Student: The target is a dynein light chain from a flowering plant, and the binder is a nanobody.

Target: MLEGKATVEDTDMPAKMQLQATSAASRALDRFDVLDCRSIAAHIKKEFDTAHGPGWQCVVGCSFGCYFTHSKGSFIYFKLESLRFLVFKGMSDDQEQPLPLPPC

Starting nanobody: QLQLVESGGGLVQPGGSLRLSCEASGFTISTYDTGWYRQAPGKQRELVAFISRRGLLIYADSVKGRFTISRDNAKNTVYLQMNSLRPEDTAIYYCATIDGSRDLSSDDLVYWGKGTPVTVSS

The predicted pose of the binder on its target:
């Protein structure tokens, strides 16, 4: 049986940045319990702020709604195991979007 | 010895297909992140397709819809199915793995194959 059927669900990032985001999520899952979504999200945001400059946001949970704006090339949404991950960098203007509520 | 051996490259006409194989020996490929990279003459090596140890796939924009990466754990092998080949796909294709079992923030172990050449021309 061949494996590897899931892809990134939605993104405008170049492939190298997608690799960085999914690798950061994979490392966070090595360190933190899946129920500790805040620590997972913080870890990913910190890696991205270090690598790509400040202003990154990360949402992690089993199920969430969200509505946001983001800079071009700075958005990814994907699933790893039981969790969904949203990583984005917001716009520099005053147009803010509500953050999603905690999952289930 | 820990080795990655690529195979399946060759000469093919535009629009044709090839399947590349990356067979691991001496270690279990499914515990590593694995990628196919390519390097055309005079250009930098670039990521083509990637499969994480957790099963997530990533493709370069230039190959989406044409190339498919997959992993067969029973054969300890990662594949790259390349369809609708274009002359721009001509390169040496390399398989590489990262030791994702290590929890070291400063170093990743990367095992590279020797590469398999792909030429797409009339």
């Amino acid at each position: 049986m061949l494996e590897g059927k899931a892809t990134v669900e939605d993104t405008d990032m170049p492939a190298k940045m997608q690799l960085q985001a999914t690798s950061a999520a994979s490392r966070a899952l090595d360190r933190f319990d899946v129920l500790d979504c805040r620590s997972i999200a913080a870890h990913i945001k910190k890696e991205f702020d270090t690598a790509h400059g400040p202003g990154w946001q990360c949402v992690v949970g089993c199920s969430f709604g969200c509505y946001f704006t983001h800079s071009k090339g700075s958005f990814i949404y994907f699933k790893l195991e039981s969790l969904r991950f949203l990583v984005f960098k917001g716009m520099s203007d005053d147009q803010e979007q509500p953050l999603p509520l905690p999952p289930c | 010895q820990l080795q990655l051996v690529e195979s399946g490259g060759g000469l093919v006409q535009p629009g044709g297909s090839l399947r590349l194989s990356c067979e691991a020996s001496g270690f279990t490929i499914s515990t590593y992140d694995t990628g196919w990279y390519r390097q055309a003459p005079g250009k930098q090596r670039e990521l083509v397709a990637f499969i994480s140890r957790r099963g997530l796939l990533i493709y370069a924009d230039s190959v989406k819809g044409r190339f498919t990466i997959s992993r067969d754990n029973a054969k300890n092998t990662v594949y790259l199915q390349m369809n609708s080949l274009r002359p721009e796909d001509t390169a040496i294709y390399y398989c590489a793995t990262i030791d994702g079992s290590r929890d070291l923030s400063s170093d990743d172990l990367v095992y590279w194959g020797k590469g398999t050449p792909v030429t797409v021309s009339s």

Where do they meet?

Tutor: Along a target helix, the N-terminal loop and a nearby strand. All structures and effects here are computed, not measured. Numbering is sequential along each chain, without an antibody scheme.

The binder's L47, F50 and I58 gather around target L19, while L56 lies between the target's loop and helix. Binder R53 and R54 form salt bridges with target D30, as binder R71 does with target E3. Each trial edits the best design so far, called the reference.

Student: Binder L57 rests against target G4 and pairs backbones with A6; R102 has no steady contact. Does L57->T + R102->K compromise recognition?

Tutor: No, predicted recognition is about the same, so the reference stays. T57 only grazes target V8, while K102's backbone hydrogen-bonds to target R27. Loss and gain may cancel.

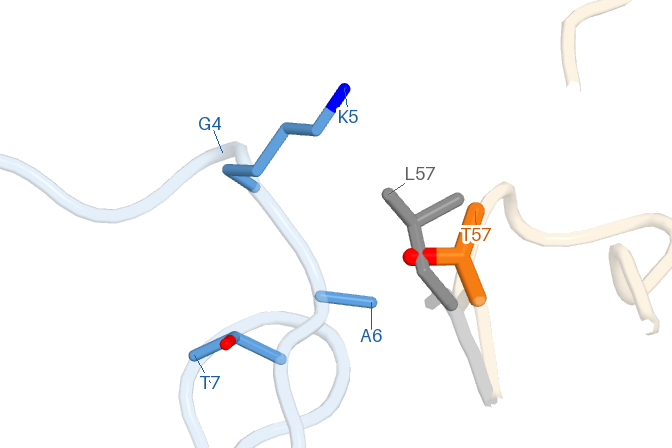
L57->T beside target G4 to T7, with the old side chain gray, the new orange and target residues blue. The close-ups each come from a single predicted structure, whose polar contacts are dashed; the text counts only contacts that most of the models share.

Student: Binder I58 lies against target A15, Q18, L19 and T22, next to L57's loop contact. Is L57->N + I58->T worth pursuing?

Tutor: No, it is predicted to bind far worse, with no reliable pose. Making both side chains polar may sacrifice hydrophobic packing.

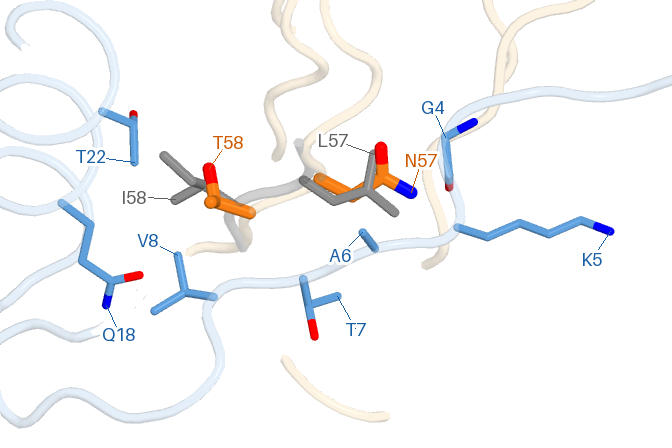
L57->N + I58->T overlaid on the earlier pose, near target A6, Q18 and T22.

Student: Binder L104, unlike L57, has no steady partner. Does L57->T + L104->I improve on the reference?

Tutor: Yes, predicted binding improves, making this the reference. T57 keeps leucine's contacts and adds a hydrogen bond to target A6's backbone; I104 still lacks a partner. The hydroxyl may help, though it makes no such bond alongside K102 in the first trial.

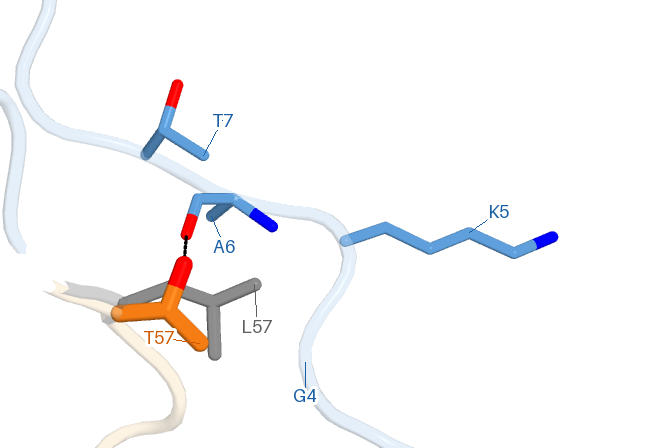
L57->T beside target G4 to T7.

Student: Binder S101 and R102 graze target R27. Explain what S101->L + R102->E does.

Tutor: It greatly impairs predicted binding, leaving the pose uncertain. An acid near target R27 sounds attractive, but target E47 is also nearby and might repel it.

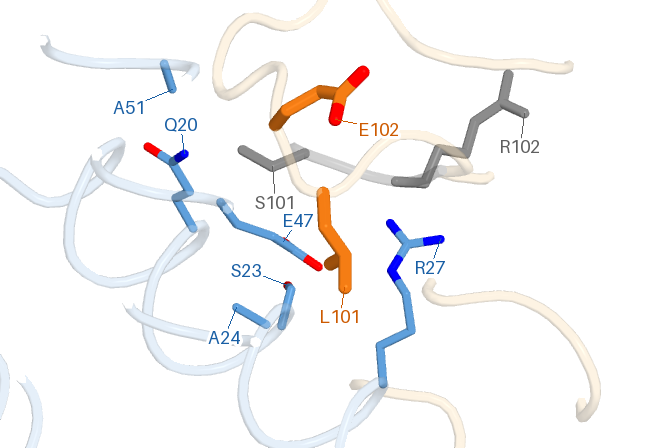
S101->L + R102->E near target R27 and E47.

Student: Binder D33 brushes target S23, F50 covers L19, R53 bonds to S26 and D30, and L56 nestles among loop residues, T22, F78 and L80. Better or worse after D33->A + F50->L + R53->L + L56->F?

Tutor: Far worse, the prediction says, with no dependable pose. A lost salt bridge or crowding at 56 could contribute, but the edits cannot be separated.

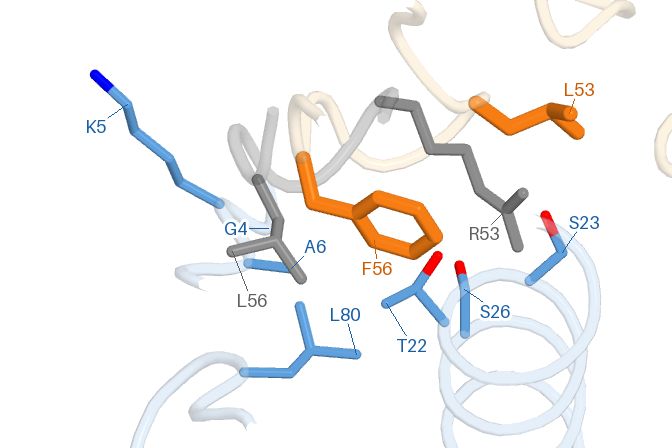
R53->L + L56->F near target A6, T22, S26 and L80.

Student: Binder R102 and D103 only skim target R27. Does R102->K + D103->P compromise recognition?

Tutor: No, predicted recognition improves, and both edits are kept. K102's backbone bonds to target R27, P103 rests against that arginine, and binder I104 now reaches target S23. Proline may steady CDR3 while removing an acid near target E47.

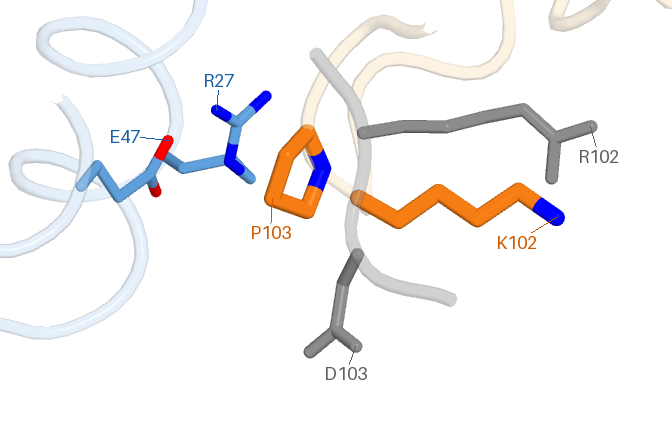
R102->K + D103->P near target R27 and E47, with the old binder overlaid on the new pose.

Student: Binder S101 brushes target R27, and S106 brushes K16. Is S101->T + S106->D worth pursuing?

Tutor: No, modelled binding is far worse. T101 stays marginal and D106 finds no partner. Binder T57 loses target G4 and A6, and L56 loses V8, suggesting that CDR3 edits can unsettle CDR2.

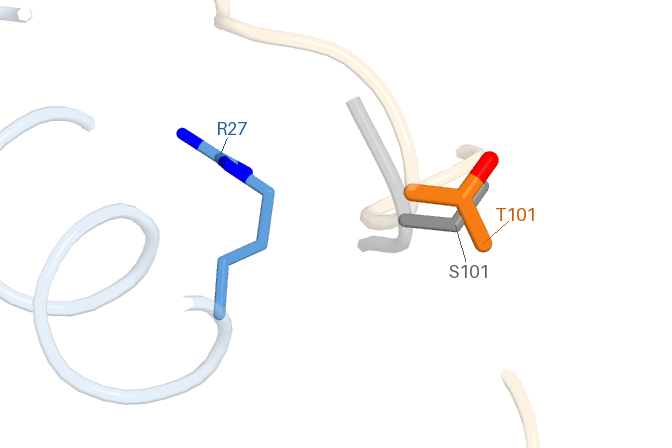
S101->T beside target R27.

Student: Binder D33 hardly reaches target S23, and G100's backbone bonds to target R27. Does D33->H + G100->A improve on the reference?

Tutor: No, predicted binding declines sharply. H33 packs against and hydrogen-bonds to target S23, but A100 loses the R27 bond, and binder L56 and I58 lose target V8 and A15 respectively. New hydrogen bonds apparently guarantee nothing.

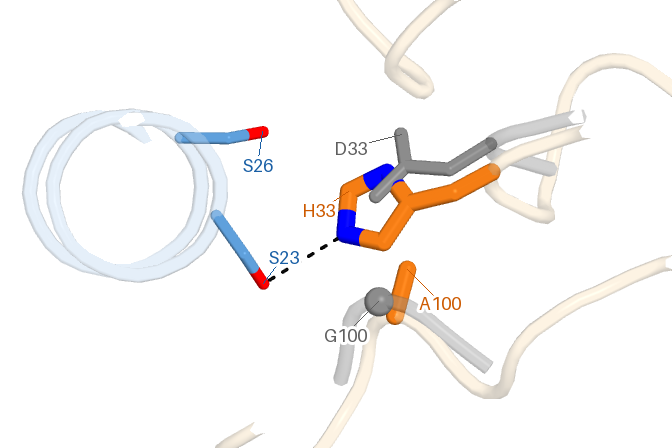
D33->H + G100->A near target S23 and S26.

Student: Binder T57 holds target G4 and A6, while L109 has no steady contact. Explain what joining them to that pair does: D33->H + T57->S + G100->A + L109->Y.

Tutor: It enhances predicted binding, and all four enter the reference. H33 again engages target S23. S57 keeps the A6 backbone pairing and hydrogen-bonds to target G4's backbone, and binder I51 now meets G4. The reversal comes from T57->S, L109->Y or both. Since Y109 has no steady contact, a better loop fit for the smaller serine is plausible.

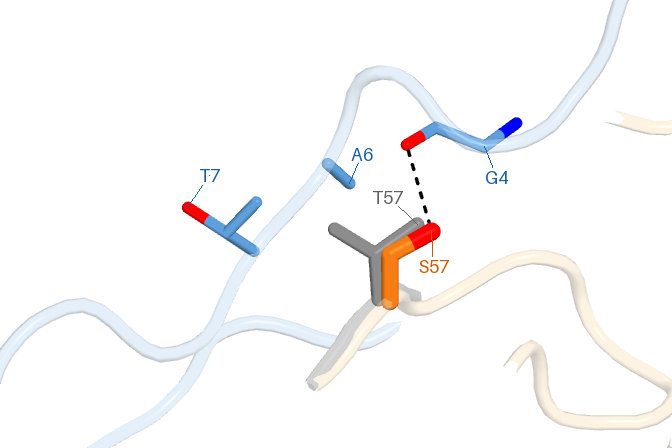
T57->S beside target G4, A6 and T7.

Student: Binder I58 now contacts target V8, Q18, L19 and T22; S101 still grazes R27. Better or worse after I58->V + S101->D?

Tutor: Much worse in the prediction, with no settled pose. Valine may underfill that patch, or the added charge may be unwelcome.

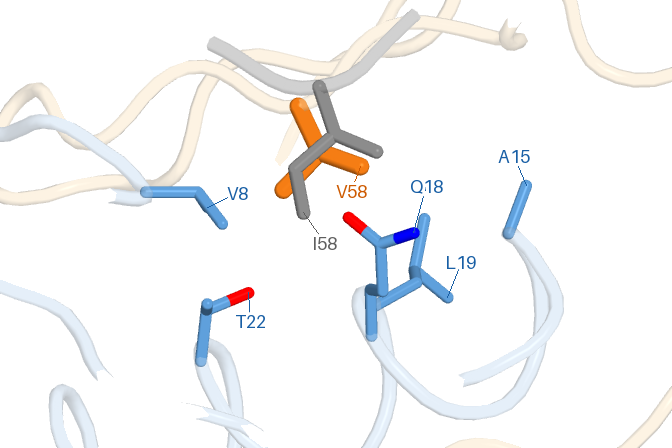
I58->V among target V8, Q18, L19 and T22.

Student: Binder K102's backbone bonds to target R27, and S105 skims target K16. Does K102->R + S105->T compromise recognition?

Tutor: No, predicted recognition is essentially unaffected, and the reference stays. Both contacts persist, as seems reasonable for conservative swaps at a backbone bond and a peripheral position.

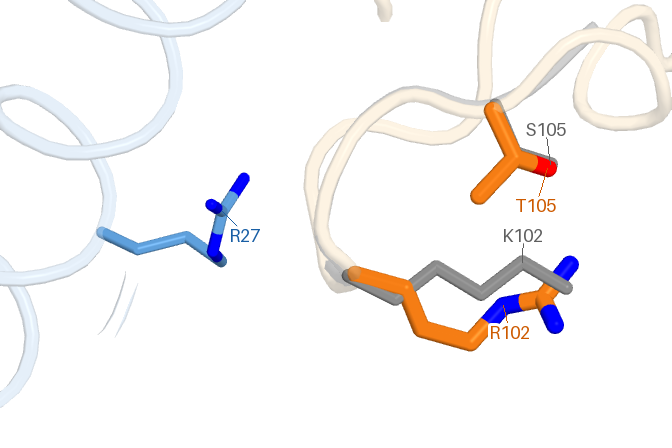
K102->R + S105->T, with target R27.

Student: Binder R54 bonds to target S26, D30 and E81, while F50, L56 and I58 cover the surface around target L19 and T22. Is F50->M + R54->Q + L56->W + I58->R worth pursuing?

Tutor: No, expected binding is far worse, and no convincing pose emerges. Removing salt bridges while forcing bulk and charge into a hydrophobic patch probably asks too much.

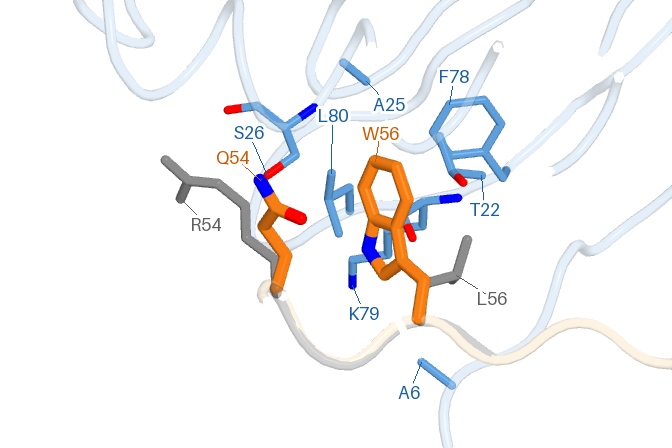
R54->Q + L56->W overlaid on the earlier pose, near target T22, S26, F78 and L80.

Student: Binder F50 covers target L19, and A100 brushes R27. Does F50->P + A100->K improve on the reference?

Tutor: No, computed binding falls steeply, and the pose is unresolved. Proline removes the aromatic ring and may distort the binder's strand; lysine may repel target R27.

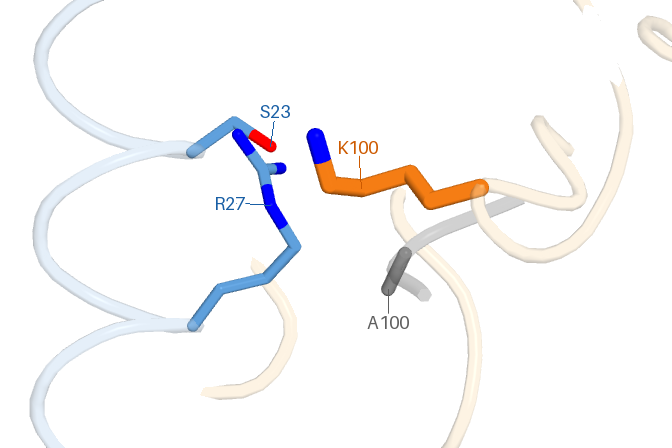
A100->K overlaid on the earlier pose, near target S23 and R27.

Student: Binder G55 skims the target's loop, S57 bonds to it, and I58 lies against the helix. I104 contacts target L19, Q20 and S23. Explain what G55->H + S57->V + I58->F + I104->M does.

Tutor: It severely impairs modelled binding, giving no trustworthy pose. CDR2 may lack room for the larger side chains, though no single edit can be blamed.

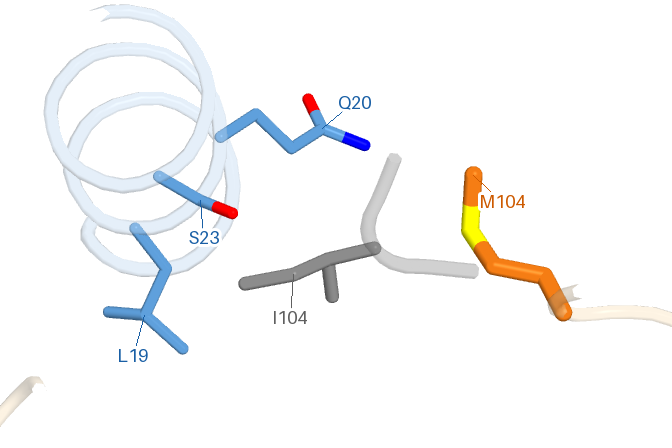
I104->M overlaid on the earlier pose, near target L19, Q20 and S23.

Student: Binder H33 bonds to target S23, S57 to G4 and A6, and K102 to R27; Y109 has no steady partner. Better or worse after H33->D + S57->I + K102->R + Y109->F?

Tutor: Far worse, by prediction. D33, I57 and R102 make only glancing contacts, and F109 makes no steady one. Arginine at 102 is tolerated earlier, so the lost bonds at 33 and 57 are likelier causes.

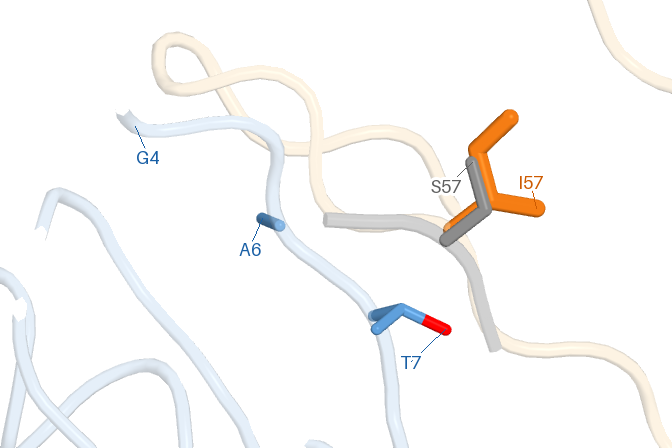
S57->I beside target G4, A6 and T7.

Student: Binder F50 rests on target L19, and L56 against A6, T7, T22 and F78. Does F50->W + L56->I compromise recognition?

Tutor: Yes, predicted recognition suffers badly, with no reliable placement. Both residues remain hydrophobic, so shape probably matters at one or both positions.

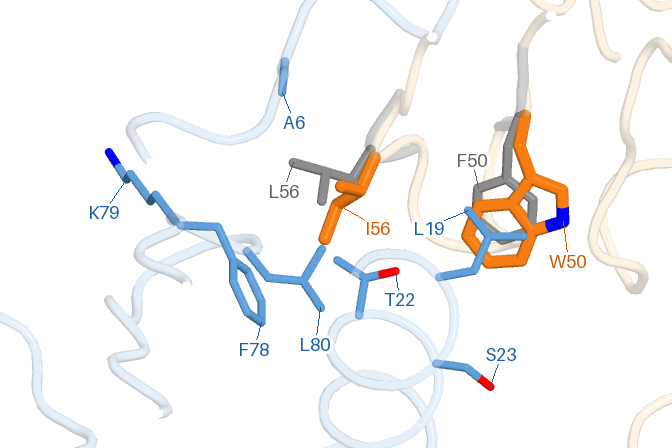
F50->W + L56->I overlaid on the earlier pose, near target L19, T22 and F78.

Student: Binder R53 bonds to target S26 and D30, and I58 spans target V8, Q18, L19 and T22. Is R53->S + I58->L worth pursuing?

Tutor: No, it is predicted to bind worse. S53 loses the salt bridge, L58 loses target T22, and binder R54 loses its bonds to target S26. Binder S52 picks up S26, apparently too little compensation.

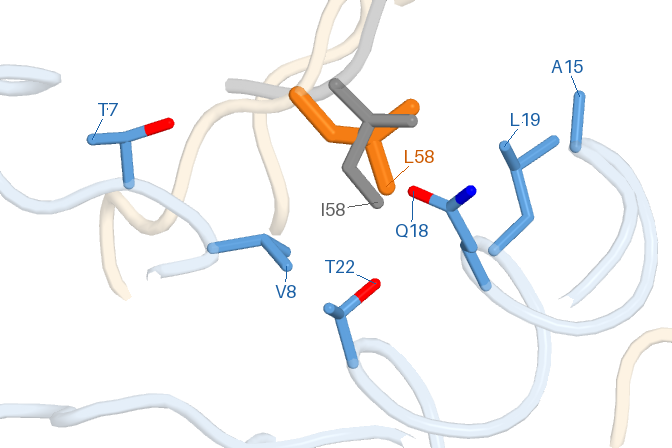
I58->L among target V8, Q18, L19 and T22.

Student: Binder H33 and I104 share target S23, with I104 also meeting L19 and Q20. Does H33->E + I104->G improve on the reference?

Tutor: No, predicted binding declines greatly. E33 keeps a hydrogen bond to target S23 without the packing, and G104 has no steady contact. Lost cover over the helix and a floppier CDR3 are plausible reasons.

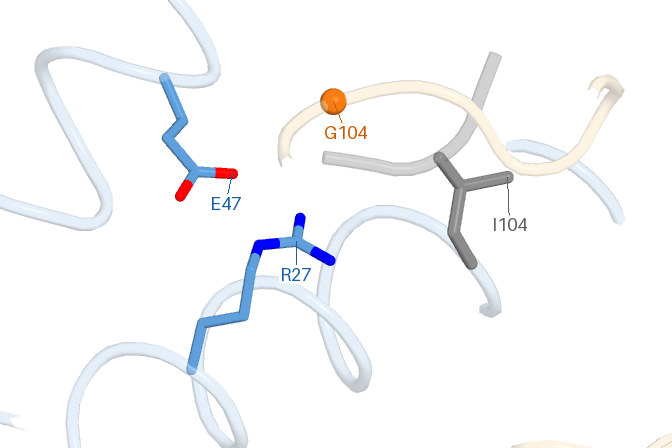
I104->G with target R27 and E47, the old binder overlaid on the new pose.

Student: Which design is best overall?

Tutor: The one carrying D33->H + L57->S + G100->A + R102->K + D103->P + L104->I + L109->Y. It has a confidently modelled interface and is predicted to bind far better than the start.

Final nanobody: QLQLVESGGGLVQPGGSLRLSCEASGFTISTYHTGWYRQAPGKQRELVAFISRRGLSIYADSVKGRFTISRDNAKNTVYLQMNSLRPEDTAIYYCATIDASKPISSDDYVYWGKGTPVTVSS

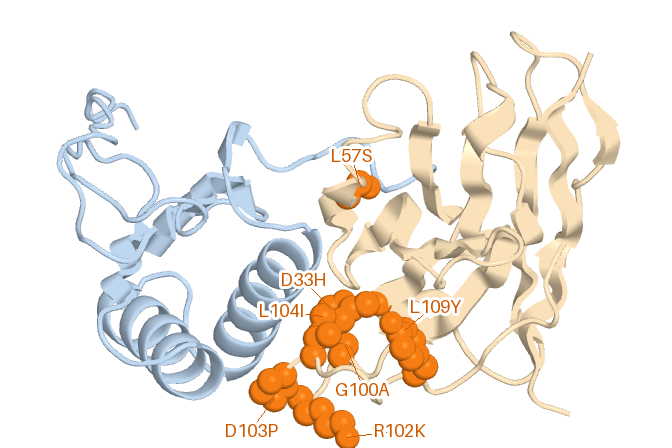
The final complex, target pale blue and binder pale orange, with side chains that differ from the start as orange spheres.

Student: What does this target want from a binder?

Tutor: The predictions favor a closely fitted hydrophobic CDR2, with F50, L56 and I58 around target L19 and T22, flanked by arginines at 53 and 54 for target S26 and D30. They also favor a small hydroxyl residue at 57 against the target's loop, and histidine at 33 facing target S23, though only in suitable company. In CDR3, they favor proline at 103 against target R27 and isoleucine at 104 over the helix, with lysine or arginine at 102.

Because edits come in groups, these individual preferences are inferences. The predictions argue against reshaping the hydrophobic core, removing the CDR2 arginines, stripping the side chain from 104, or adding acids to CDR3.